Edits to an antibody Fv designed against a Solirubrobacterales adenylate cyclase

The target is an adenylate cyclase from Solirubrobacterales, or possibly one domain of that protein. The site spans strands, loops and flanking helices, and mixes exposed arginines and glutamates with small hydrophobic side chains.

Target sequence: MQSSATIGEATQIRNVEIKARDPDPPRTLEAALAVGEDQGVLVQRDTYFHAVKGRLKLREIEGSAAELIAYDRADLSGPKVSVYRRVPVLDPAEMIGALGDALGVRTVVEKRRRLVLWRNVRIHLDEVARLGRFVELEAVAATSGGLEAEREKVQELRGRLGIEDDRLLIARGYAELLGA

Starting Fv: VH: EVQLQESGPSLVKPSQTLSLTCSVTGDSITRALWSWIRKFPGNKLEYMGYIDADGYTSYHPSLKSRISITRDTSKNQYYLQLNSVTTEDTATYYCARSLYDYWGQGTSVTVSS VL: DIVLTQSPATLSVTPGDSVSLSCRASQSVGMFSHWYQQKSHESPRLLIKYAFALESGIPSRFSGSGSGTDFTLSINSVETEDFGMYFCQQISWDSITFGGGTKLEIK

In silico complex, binder last:
């Protein structure tokens, strides 16, 4: 990865992604494992705090350093996120306590995420506390050009996973679905 | 300020369907989860189910065969239907917002012949 | 279902006393335990969410602690308006249950 933005055009991460309700989690898992390589299951917990500007959460991922994330979400029509700051957190329990006492906790989103890799597509099989089961597909373009190949891969996977029904698609984040 | 108000019959006969309405002001039922909870004689609280911002429903397994939660977004109301009631369904019924930070006042329902 | 056992069933105290109410889950619920107060003829009122987080507008004499299976609601210097029923609740994955309650009453 280049360490300098002055060499040329900035490298831009481009992707095609969808999020859908999982109508049959055992079948979806079986189908995902038939097409891709299982990377295992991780538990993620996002603790959301009240904030004067934008949104503030502490993210804990099993086996990784926790982060305090300040960001904004542009609207409800899509997943446009503008991250202002990411701050590594060495003691997430104490940080949650301090911020919870000072600001209040809006909600906590906890999920178990299984990652299955198929080509350049990340298949996320999520179990989200209180909300149920979801599938996210994220095809990440590695080079310049259009995203047509990525769209075709995502559409193919929707068929193979049994999530072709557009009524399964959701645009909201999990915290928004919980009303936070 | 968010306010929730339950309404419906106070007396229902066994084997009939209990139908309740929750009217919401100060917030939109197209945001968050909207729940039904009941309190039995003897102060036992039981979660029954919810409807979310997109109309997806989730029900307590013990009630799944006879419960239905629906909504009317134009009226900002959501509804409880409980089929085939028995005297064991006598309770005070509450509607509540997703984090249970706002509750209705409760409506007492007696199931009796 | 995950069973929540609250103890004691009744706690008689004098205003000014400090008290602790216990809630024990039959299996771990992590930090997903919440506390409510319910006075006679009123709706439940959320006090503490996620084991420790004080809800807006709740007096600071209330606090919550615990994780996993054992949770405590503490009231430092009980006031006369604090008498009533207290319920714990767990919200984990596909399960939501309430404890049987603790009645806090004047001695």
């Amino acid at each position: 990865m280049q360490s300098s933005a002055t060499i040329g055009e900035a490298t831009q991460i481009r992707n095609v992604e969808i999020k859908a309700r999982d109508p049959d989690p055992p079948r979806t898992l079986e189908a995902a494992l038939a097409v891709g390589e299982d990377q295992g299951v991780l538990v993620q917990r996002d603790t959301y705090f009240h904030a004067v500007k934008g949104r503030l959460k502490l993210r804990e991922i099993e086996g990784s350093a926790a982060e305090l994330i300040a960001y904004d979400r542009a609207d409800l029509s899509g997943p446009k996120v503008s991250v202002y700051r990411r701050v590594p957190v060495l003691d997430p329990a104490e940080m949650i306590g301090a911020l919870g006492d000072a600001l209040g906790v809006r909600t906590v989103v906890e999920k178990r995420r299984r990652l299955v890799l198929w080509r350049n597509v990340r298949i996320h099989l999520d179990e989200v506390a209180r909300l149920g089961r979801f599938v996210e597909l994220e095809a990440v373009a590695a080079t310049s050009g259009g995203l047509e190949a990525e769209r075709e891969k995502v559409q193919e996977l929707r068929g193979r996973l049994g999530i072709e029904d557009d009524r399964l698609l959701i645009a909201r984040g999990y915290a928004e679905l919980l009303g936070a | 300020e968010v306010q929730l108000q339950e309404s419906g019959p106070s007396l229902v006969k066994p084997s009939q369907t209990l139908s309740l309405t929750c009217s919401v002001t100060g917030d939109s039922i197209t945001r968050a989860l909207w729940s039904w909870i009941r309190k039995f004689p003897g102060n036992k609280l039981e979660y029954m189910g919810y409807i979310d911002a997109d109309g997806y429903t989730s029900y307590h397994p013990s009630l799944k065969s006879r419960i239905s939660i629906t909504r009317d977004t134009s009226k900002n109301q959501y509804y409880l239907q409980l089929n085939s009631v028995t005297t064991e369904d006598t309770a005070t019924y509450y509607c509540a917002r997703s984090l249970y930070d706002y509750w209705g006042q409760g409506t007492s329902v007696t199931v009796s012949s | 279902d995950i069973v929540l056992t609250q103890s004691p069933a009744t706690l008689s105290v004098t205003p000014g006393d400090s008290v602790s109410l216990s809630c024990r889950a039959s299996q771990s619920v992590g930090m997903f335990s919440h506390w409510y107060q319910q006075k006679s003829h009123e709706s439940p009122r959320l006090l503490i969410k996620y084991a420790f987080a004080l809800e807006s507008g709740i007096p600071s004499r209330f606090s919550g602690s615990g994780s996993g299976t054992d949770f405590t609601l503490s009231i430092n210097s009980v006031e006369t308006e604090d008498f009533g029923m207290y319920f714990c609740q767990q919200i984990s994955w596909d399960s939501i249950t309430f404890g049987g309650g603790t009645k806090l009453e004047i001695k």

Everything said here about structure and binding comes from computed predictions, not from measurement. Numbering is sequential along each chain. Binder residues are marked heavy or light, and all others belong to the target.

In the starting model, heavy D52 and heavy D54 form salt bridges with target R21 and R172, respectively. The light chain's CDR-L2 covers a helix at target I96, G97 and G100 and the stretch from V105 to V108. Both chains meet at the target loop bearing R130. Each step edits the incumbent, the best design up to that point.

Step 1 makes heavy A53→E/light F52→Q, and the variant is expected to be a much weaker binder. In the incumbent, heavy A53 in CDR-H2 only grazes target R172, while light F52 in CDR-L2 lies against I96, G97 and G100. Glycines leave a helix surface open to a flat ring, which a flexible, polar glutamine may cover poorly. The variant cannot be placed reliably on the target, however, and the effects of the two edits cannot be separated.

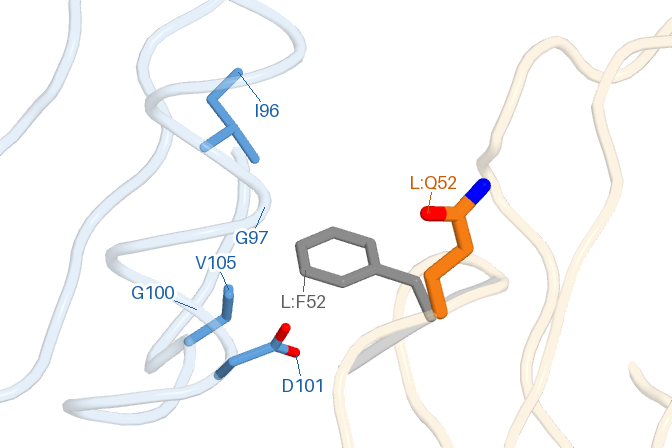
Light F52→Q is laid onto the earlier pose beside target I96, G97 and G100, with the old side chain gray, the new one orange and target residues blue. Throughout, dashed lines are the polar contacts of just the one model drawn; the description keeps to bonds found in a majority of the models.

Step 2, light Y50→N/light W93→D, is also expected to give a much weaker binder. Light Y50 in CDR-L2 rests on target V105, T107 and V108 and hydrogen bonds to T107 and the V108 backbone. Light W93 in CDR-L3 spreads across target E110 to R112 and E127 to A129. No dependable pose emerges with the small polar replacements. Lost aromatic surface is a likely cause, perhaps compounded by an aspartate near the target's glutamates, though neither edit is tested alone.

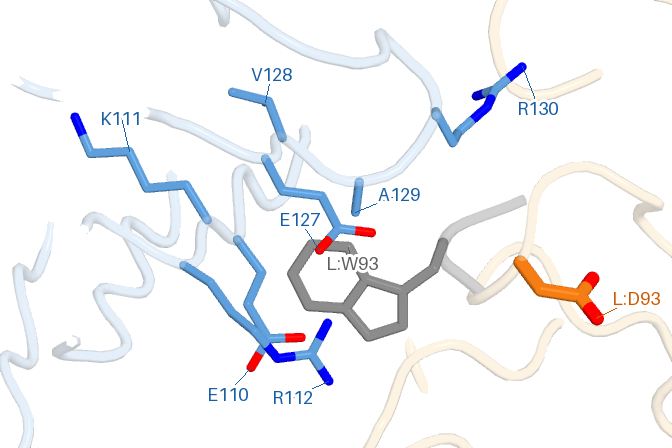
Light W93→D is overlaid on the earlier pose, with target E110 to R112 and E127 to R130.

In step 3 the edit is light F52→Y, and a much weaker binder is predicted. Tyrosine keeps the ring that meets target I96, G97 and G100 and adds only a hydroxyl, yet the binding mode becomes uncertain. The helix surface may offer that hydroxyl neither room nor a partner. A preference for a nonpolar ring here would also fit step 1.

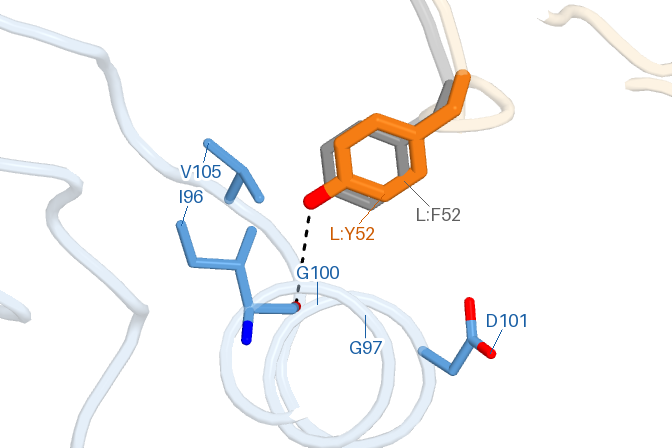
Light F52→Y is shown with target I96, G97, G100, D101 and V105.

Light A53→T, in step 4, yields what is expected to be a much weaker binder. This CDR-L2 alanine sets its methyl group against target V105. Threonine is branched and partly polar, so it may fit this close contact less well, but the variant has no trustworthy pose in which to check that.

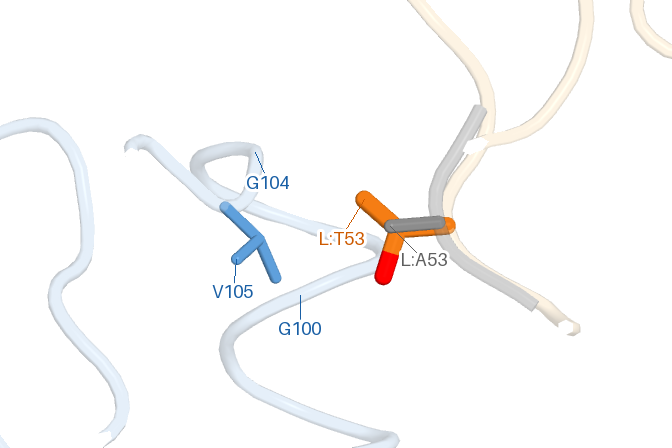
Light A53→T is superimposed on the earlier pose near target G100, G104 and V105.

Step 5 tries light Y50→L, which is expected to make the Fv a much weaker binder. Leucine remains hydrophobic, but its side chain cannot hydrogen bond to target T107 or the V108 backbone, and it has no flat face to lay along this stretch. The prediction settles on no clear arrangement. Together with step 2, this suggests that the position benefits from tyrosine's combination of ring and hydroxyl.

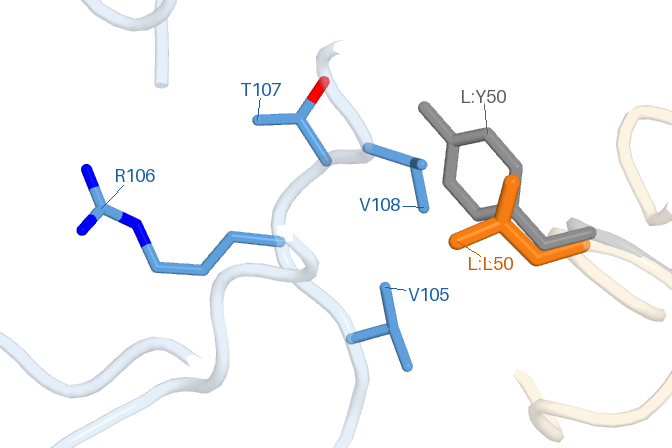
Light Y50→L is laid onto the earlier pose alongside target V105 to V108.

With light M31→I in step 6, the expectation is a much weaker binder. The methionine, in CDR-L1, lies against target R45, whereas the isoleucine variant cannot be positioned with confidence. The contacts do not explain so large an effect from a conservative exchange, and the starting design remains the incumbent.

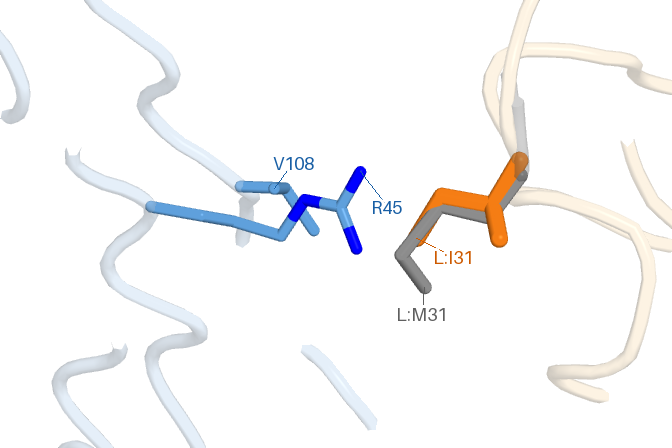
Light M31→I is shown with target R45 and V108.

Step 7 introduces heavy L99→E, and this design is expected to be a stronger binder. The CDR-H3 leucine only brushes target R106, T107 and R130. Glutamate forms a salt bridge with R130 and a hydrogen bond with T107, so an acid appears to suit these polar, positive surroundings better than a hydrocarbon. Elsewhere, heavy A53 settles against target R172, light M31 reaches V108, and light K49 gains a hydrogen bond to the R106 backbone. The edit is carried forward.

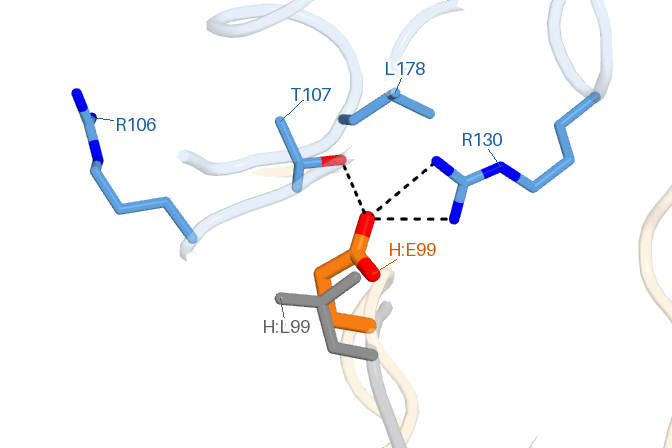
Heavy L99→E is shown among target R106, T107, R130 and L178.

Step 8 combines light I91→Q/light D94→P in CDR-L3, for a predicted much weaker binder. Locally the changes look harmless: glutamine keeps the isoleucine's contact with target R130 and adds a hydrogen bond, while proline removes a negative charge near E127 and makes no lasting contact. However, light W93 loses its packing against target E110, K111 and R112. The pair may reshape the loop that presents the tryptophan, although neither edit can be singled out.

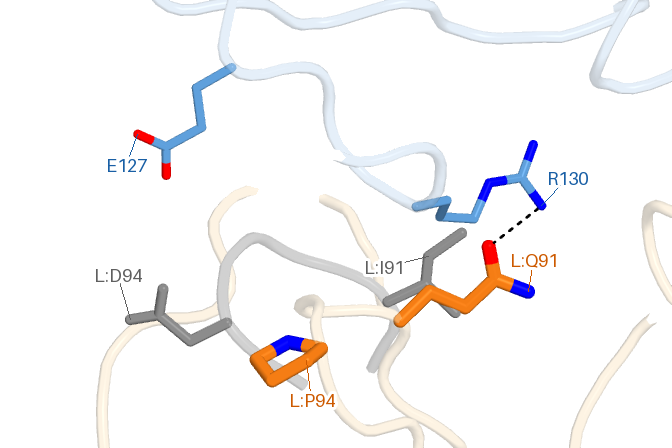
Light I91→Q/light D94→P is shown with target E127 and R130.

Heavy S98→Y follows in step 9 and is expected to give a weaker binder. The CDR-H3 serine hydrogen bonds to the backbone of target L178, and tyrosine trades that bond for packing against R130 and L178. Light M31 also loses touch with target V108, and light Y50 loses its hydrogen bond to T107. The bulky ring may therefore gain its own contacts by shifting the neighboring interface.

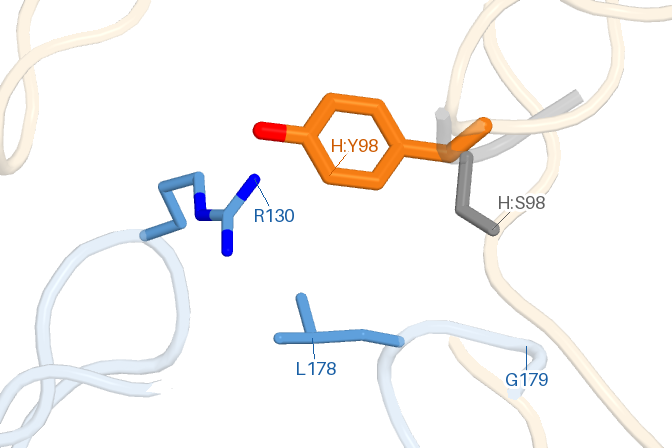
Heavy S98→Y is shown beside target R130, L178 and G179.

In step 10, light K49→P produces a design predicted to be a weaker binder. This framework lysine, just before CDR-L2, hydrogen bonds to the backbone of target V105 and R106. Proline has no hydrogen bond donor and keeps no steady contact. The bond from light Y50 to target T107 and the contact of light M31 with R45 also disappear, losses that a backbone bond gained between light W93 and R130 apparently does not offset.

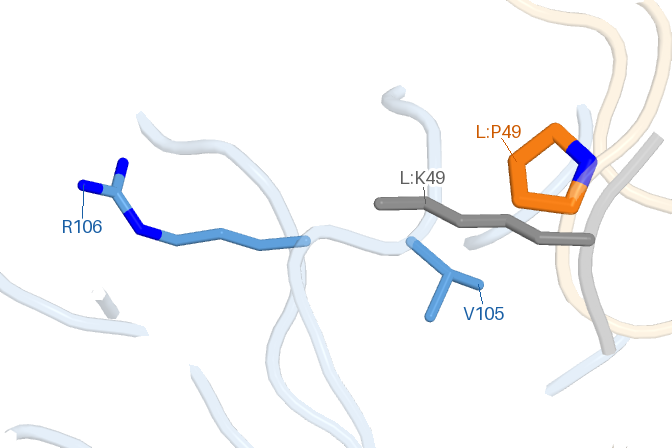
Light K49→P is shown with target V105 and R106.

Step 11 repeats light M31→I, now alongside heavy E99, and the variant is expected to bind about as well as the incumbent. Isoleucine touches target R45 and V108 just as methionine does. The contrast with step 6 suggests that an interface better anchored by heavy E99 can absorb a change that the starting one cannot. Methionine is retained.

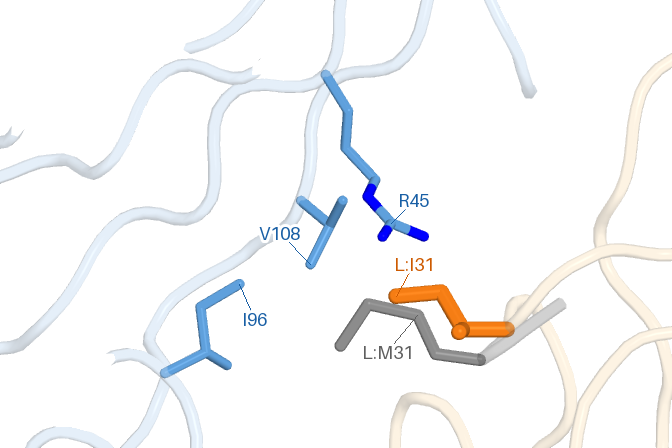
Light M31→I is shown with target R45, I96 and V108.

For heavy Y56→E, in step 12, predicted binding is essentially unchanged. Either side chain at this CDR-H2 position lies against target R21, and the glutamate forms no salt bridge of its own. Heavy D54 gains one with R21, while heavy A53 loses its contact with target R172. These shifts may roughly cancel, and the edit is not kept.

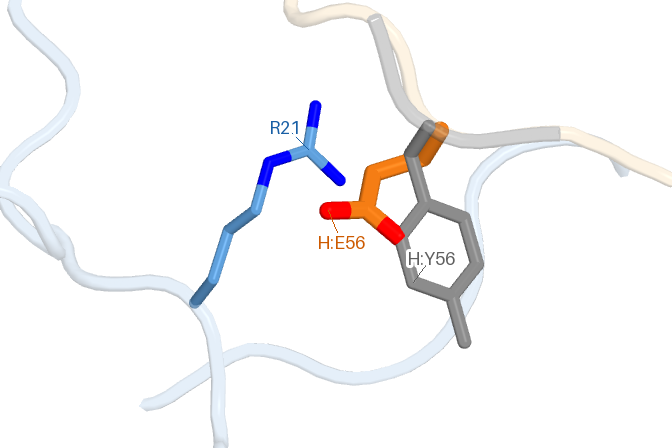
Heavy Y56→E is shown beside target R21, with the old binder laid onto the new pose.

Step 13 makes heavy S98→Q/light W93→K, giving a binder expected to be about as strong as the incumbent. At heavy position 98, the hydrogen bond to the target L178 backbone gives way to one from the binder's backbone to R130. Lysine replaces the tryptophan's broad packing and its hydrogen bond to target E110 with a salt bridge to E127, and light I91 loses contact with R130. A positive charge may compensate for lost surface on this acidic patch, as the aspartate of step 2 would not, but both come paired with other edits. The incumbent stays.

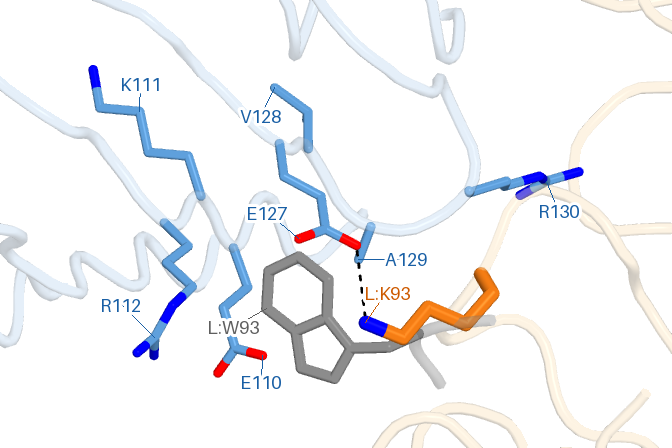
Light W93→K is shown with target E110 to R112 and E127 to R130.

Step 14, heavy T30→S/heavy E99→H, is expected to result in a weaker binder. In CDR-H1, serine preserves the threonine's backbone hydrogen bond to target R172. Histidine still hydrogen bonds to T107 and also packs against it, but the salt bridge with R130 is gone. The missing charge pair is the more visible explanation, although a contribution from the serine cannot be excluded.

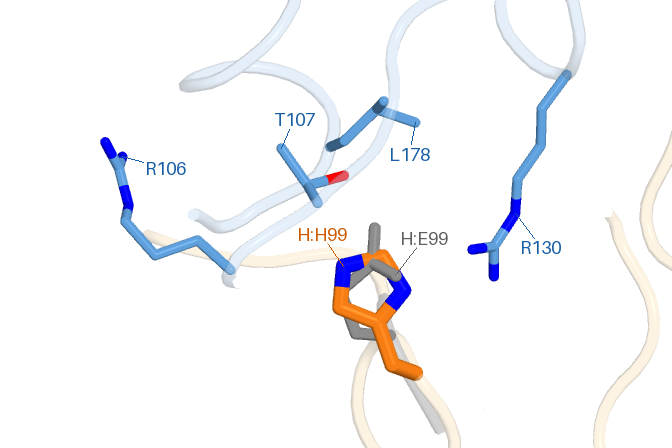
Heavy E99→H is shown among target R106, T107, R130 and L178.

Step 15 tests light I91→D, and a stronger binder is predicted. Isoleucine offers target R130 only nonpolar contact, whereas aspartate stays against it and adds a salt bridge. An arginine's guanidinium group can engage more than one carboxylate, so light D91 and heavy E99 plausibly hold it together. This variant becomes the incumbent.

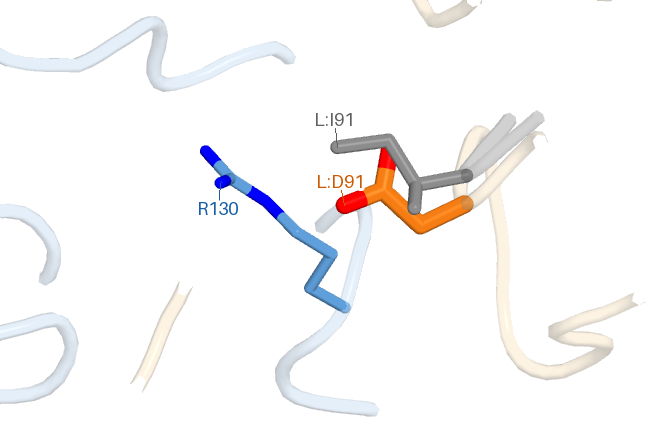
Light I91→D is shown next to target R130.

In step 16, heavy R31→S/light S92→Y gives a design expected to be a stronger binder, and both edits are kept. Heavy position 31, in CDR-H1, only skims target G179 before and after. Light position 92, in CDR-L3, moves from marginal contact with target A129 and R130 to marginal contact with E110, and light Y50 loses a hydrogen bond to R130. These contacts do not account for the gain. Removing a positive charge near an arginine-rich site could help, as could a change in loop shape, but both ideas are conjecture.

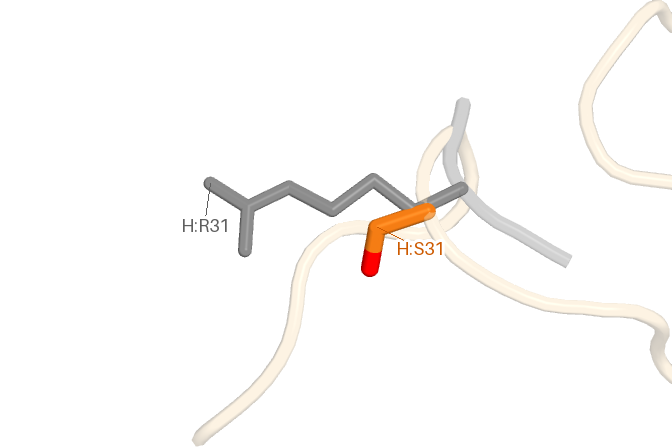
Heavy R31→S is shown with no target residue near enough to be drawn.

Step 17 applies light A53→T to this incumbent, and the variant is expected to be a weaker binder. Threonine keeps the alanine's contact with target V105 and also reaches G104, so touching more of the target need not help. The penalty is smaller than in step 4, but both steps suggest that a small side chain fits best. Alanine stays.

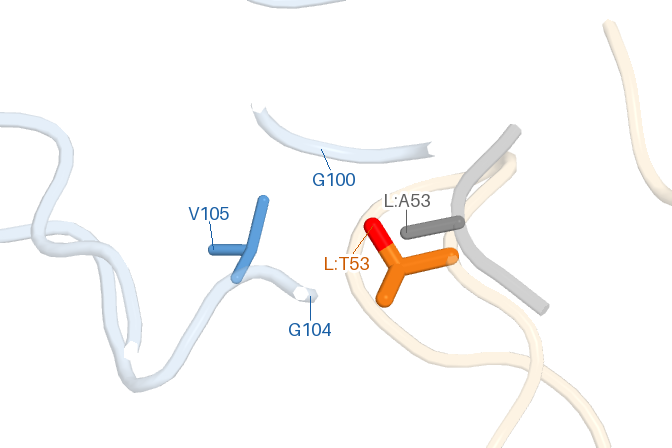
Light A53→T is shown beside target G100, G104 and V105.

The best design overall is that of step 16, which carries heavy R31→S/heavy L99→E/light I91→D/light S92→Y. It is expected to be a much stronger binder than the starting Fv, and its interface is predicted with moderate confidence.

Final Fv: VH: EVQLQESGPSLVKPSQTLSLTCSVTGDSITSALWSWIRKFPGNKLEYMGYIDADGYTSYHPSLKSRISITRDTSKNQYYLQLNSVTTEDTATYYCARSEYDYWGQGTSVTVSS VL: DIVLTQSPATLSVTPGDSVSLSCRASQSVGMFSHWYQQKSHESPRLLIKYAFALESGIPSRFSGSGSGTDFTLSINSVETEDFGMYFCQQDYWDSITFGGGTKLEIK

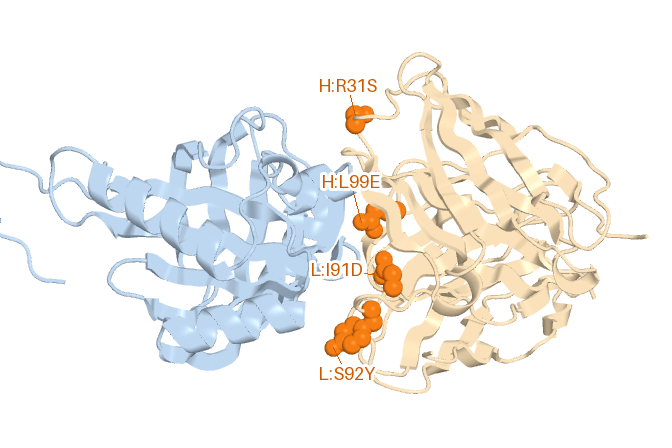
The whole final complex is shown with the target pale blue, the binder pale orange and the side chains that differ from the start as orange spheres.

The predictions favor a binder that meets this target's arginines with acids. The clearest case is target R130, where heavy E99 and light D91 each improve predicted binding as single edits. Heavy D52 and heavy D54 pair with target R21 and R172, though neither is varied. On the less polar surface, the models favor phenylalanine at light 52 over the helix, tyrosine at light 50 along target V105 to V108, and alanine at light 53. Light K49 and heavy S98 supply hydrogen bonds to the target backbone, and light W93 covers the patch around target E110 and E127, where lysine is tolerated in one paired edit. Heavy S31 and light Y92 are favored together, while heavy 56 and light 31 allow some variation with heavy E99 present. The predictions disfavor removing the ring at light 50, adding polarity at light 52, threonine at light 53, tyrosine at heavy 98 and proline at light 49, as well as combinations that drop the acid at heavy 99, put an acid at light 93 or loosen the packing of light W93.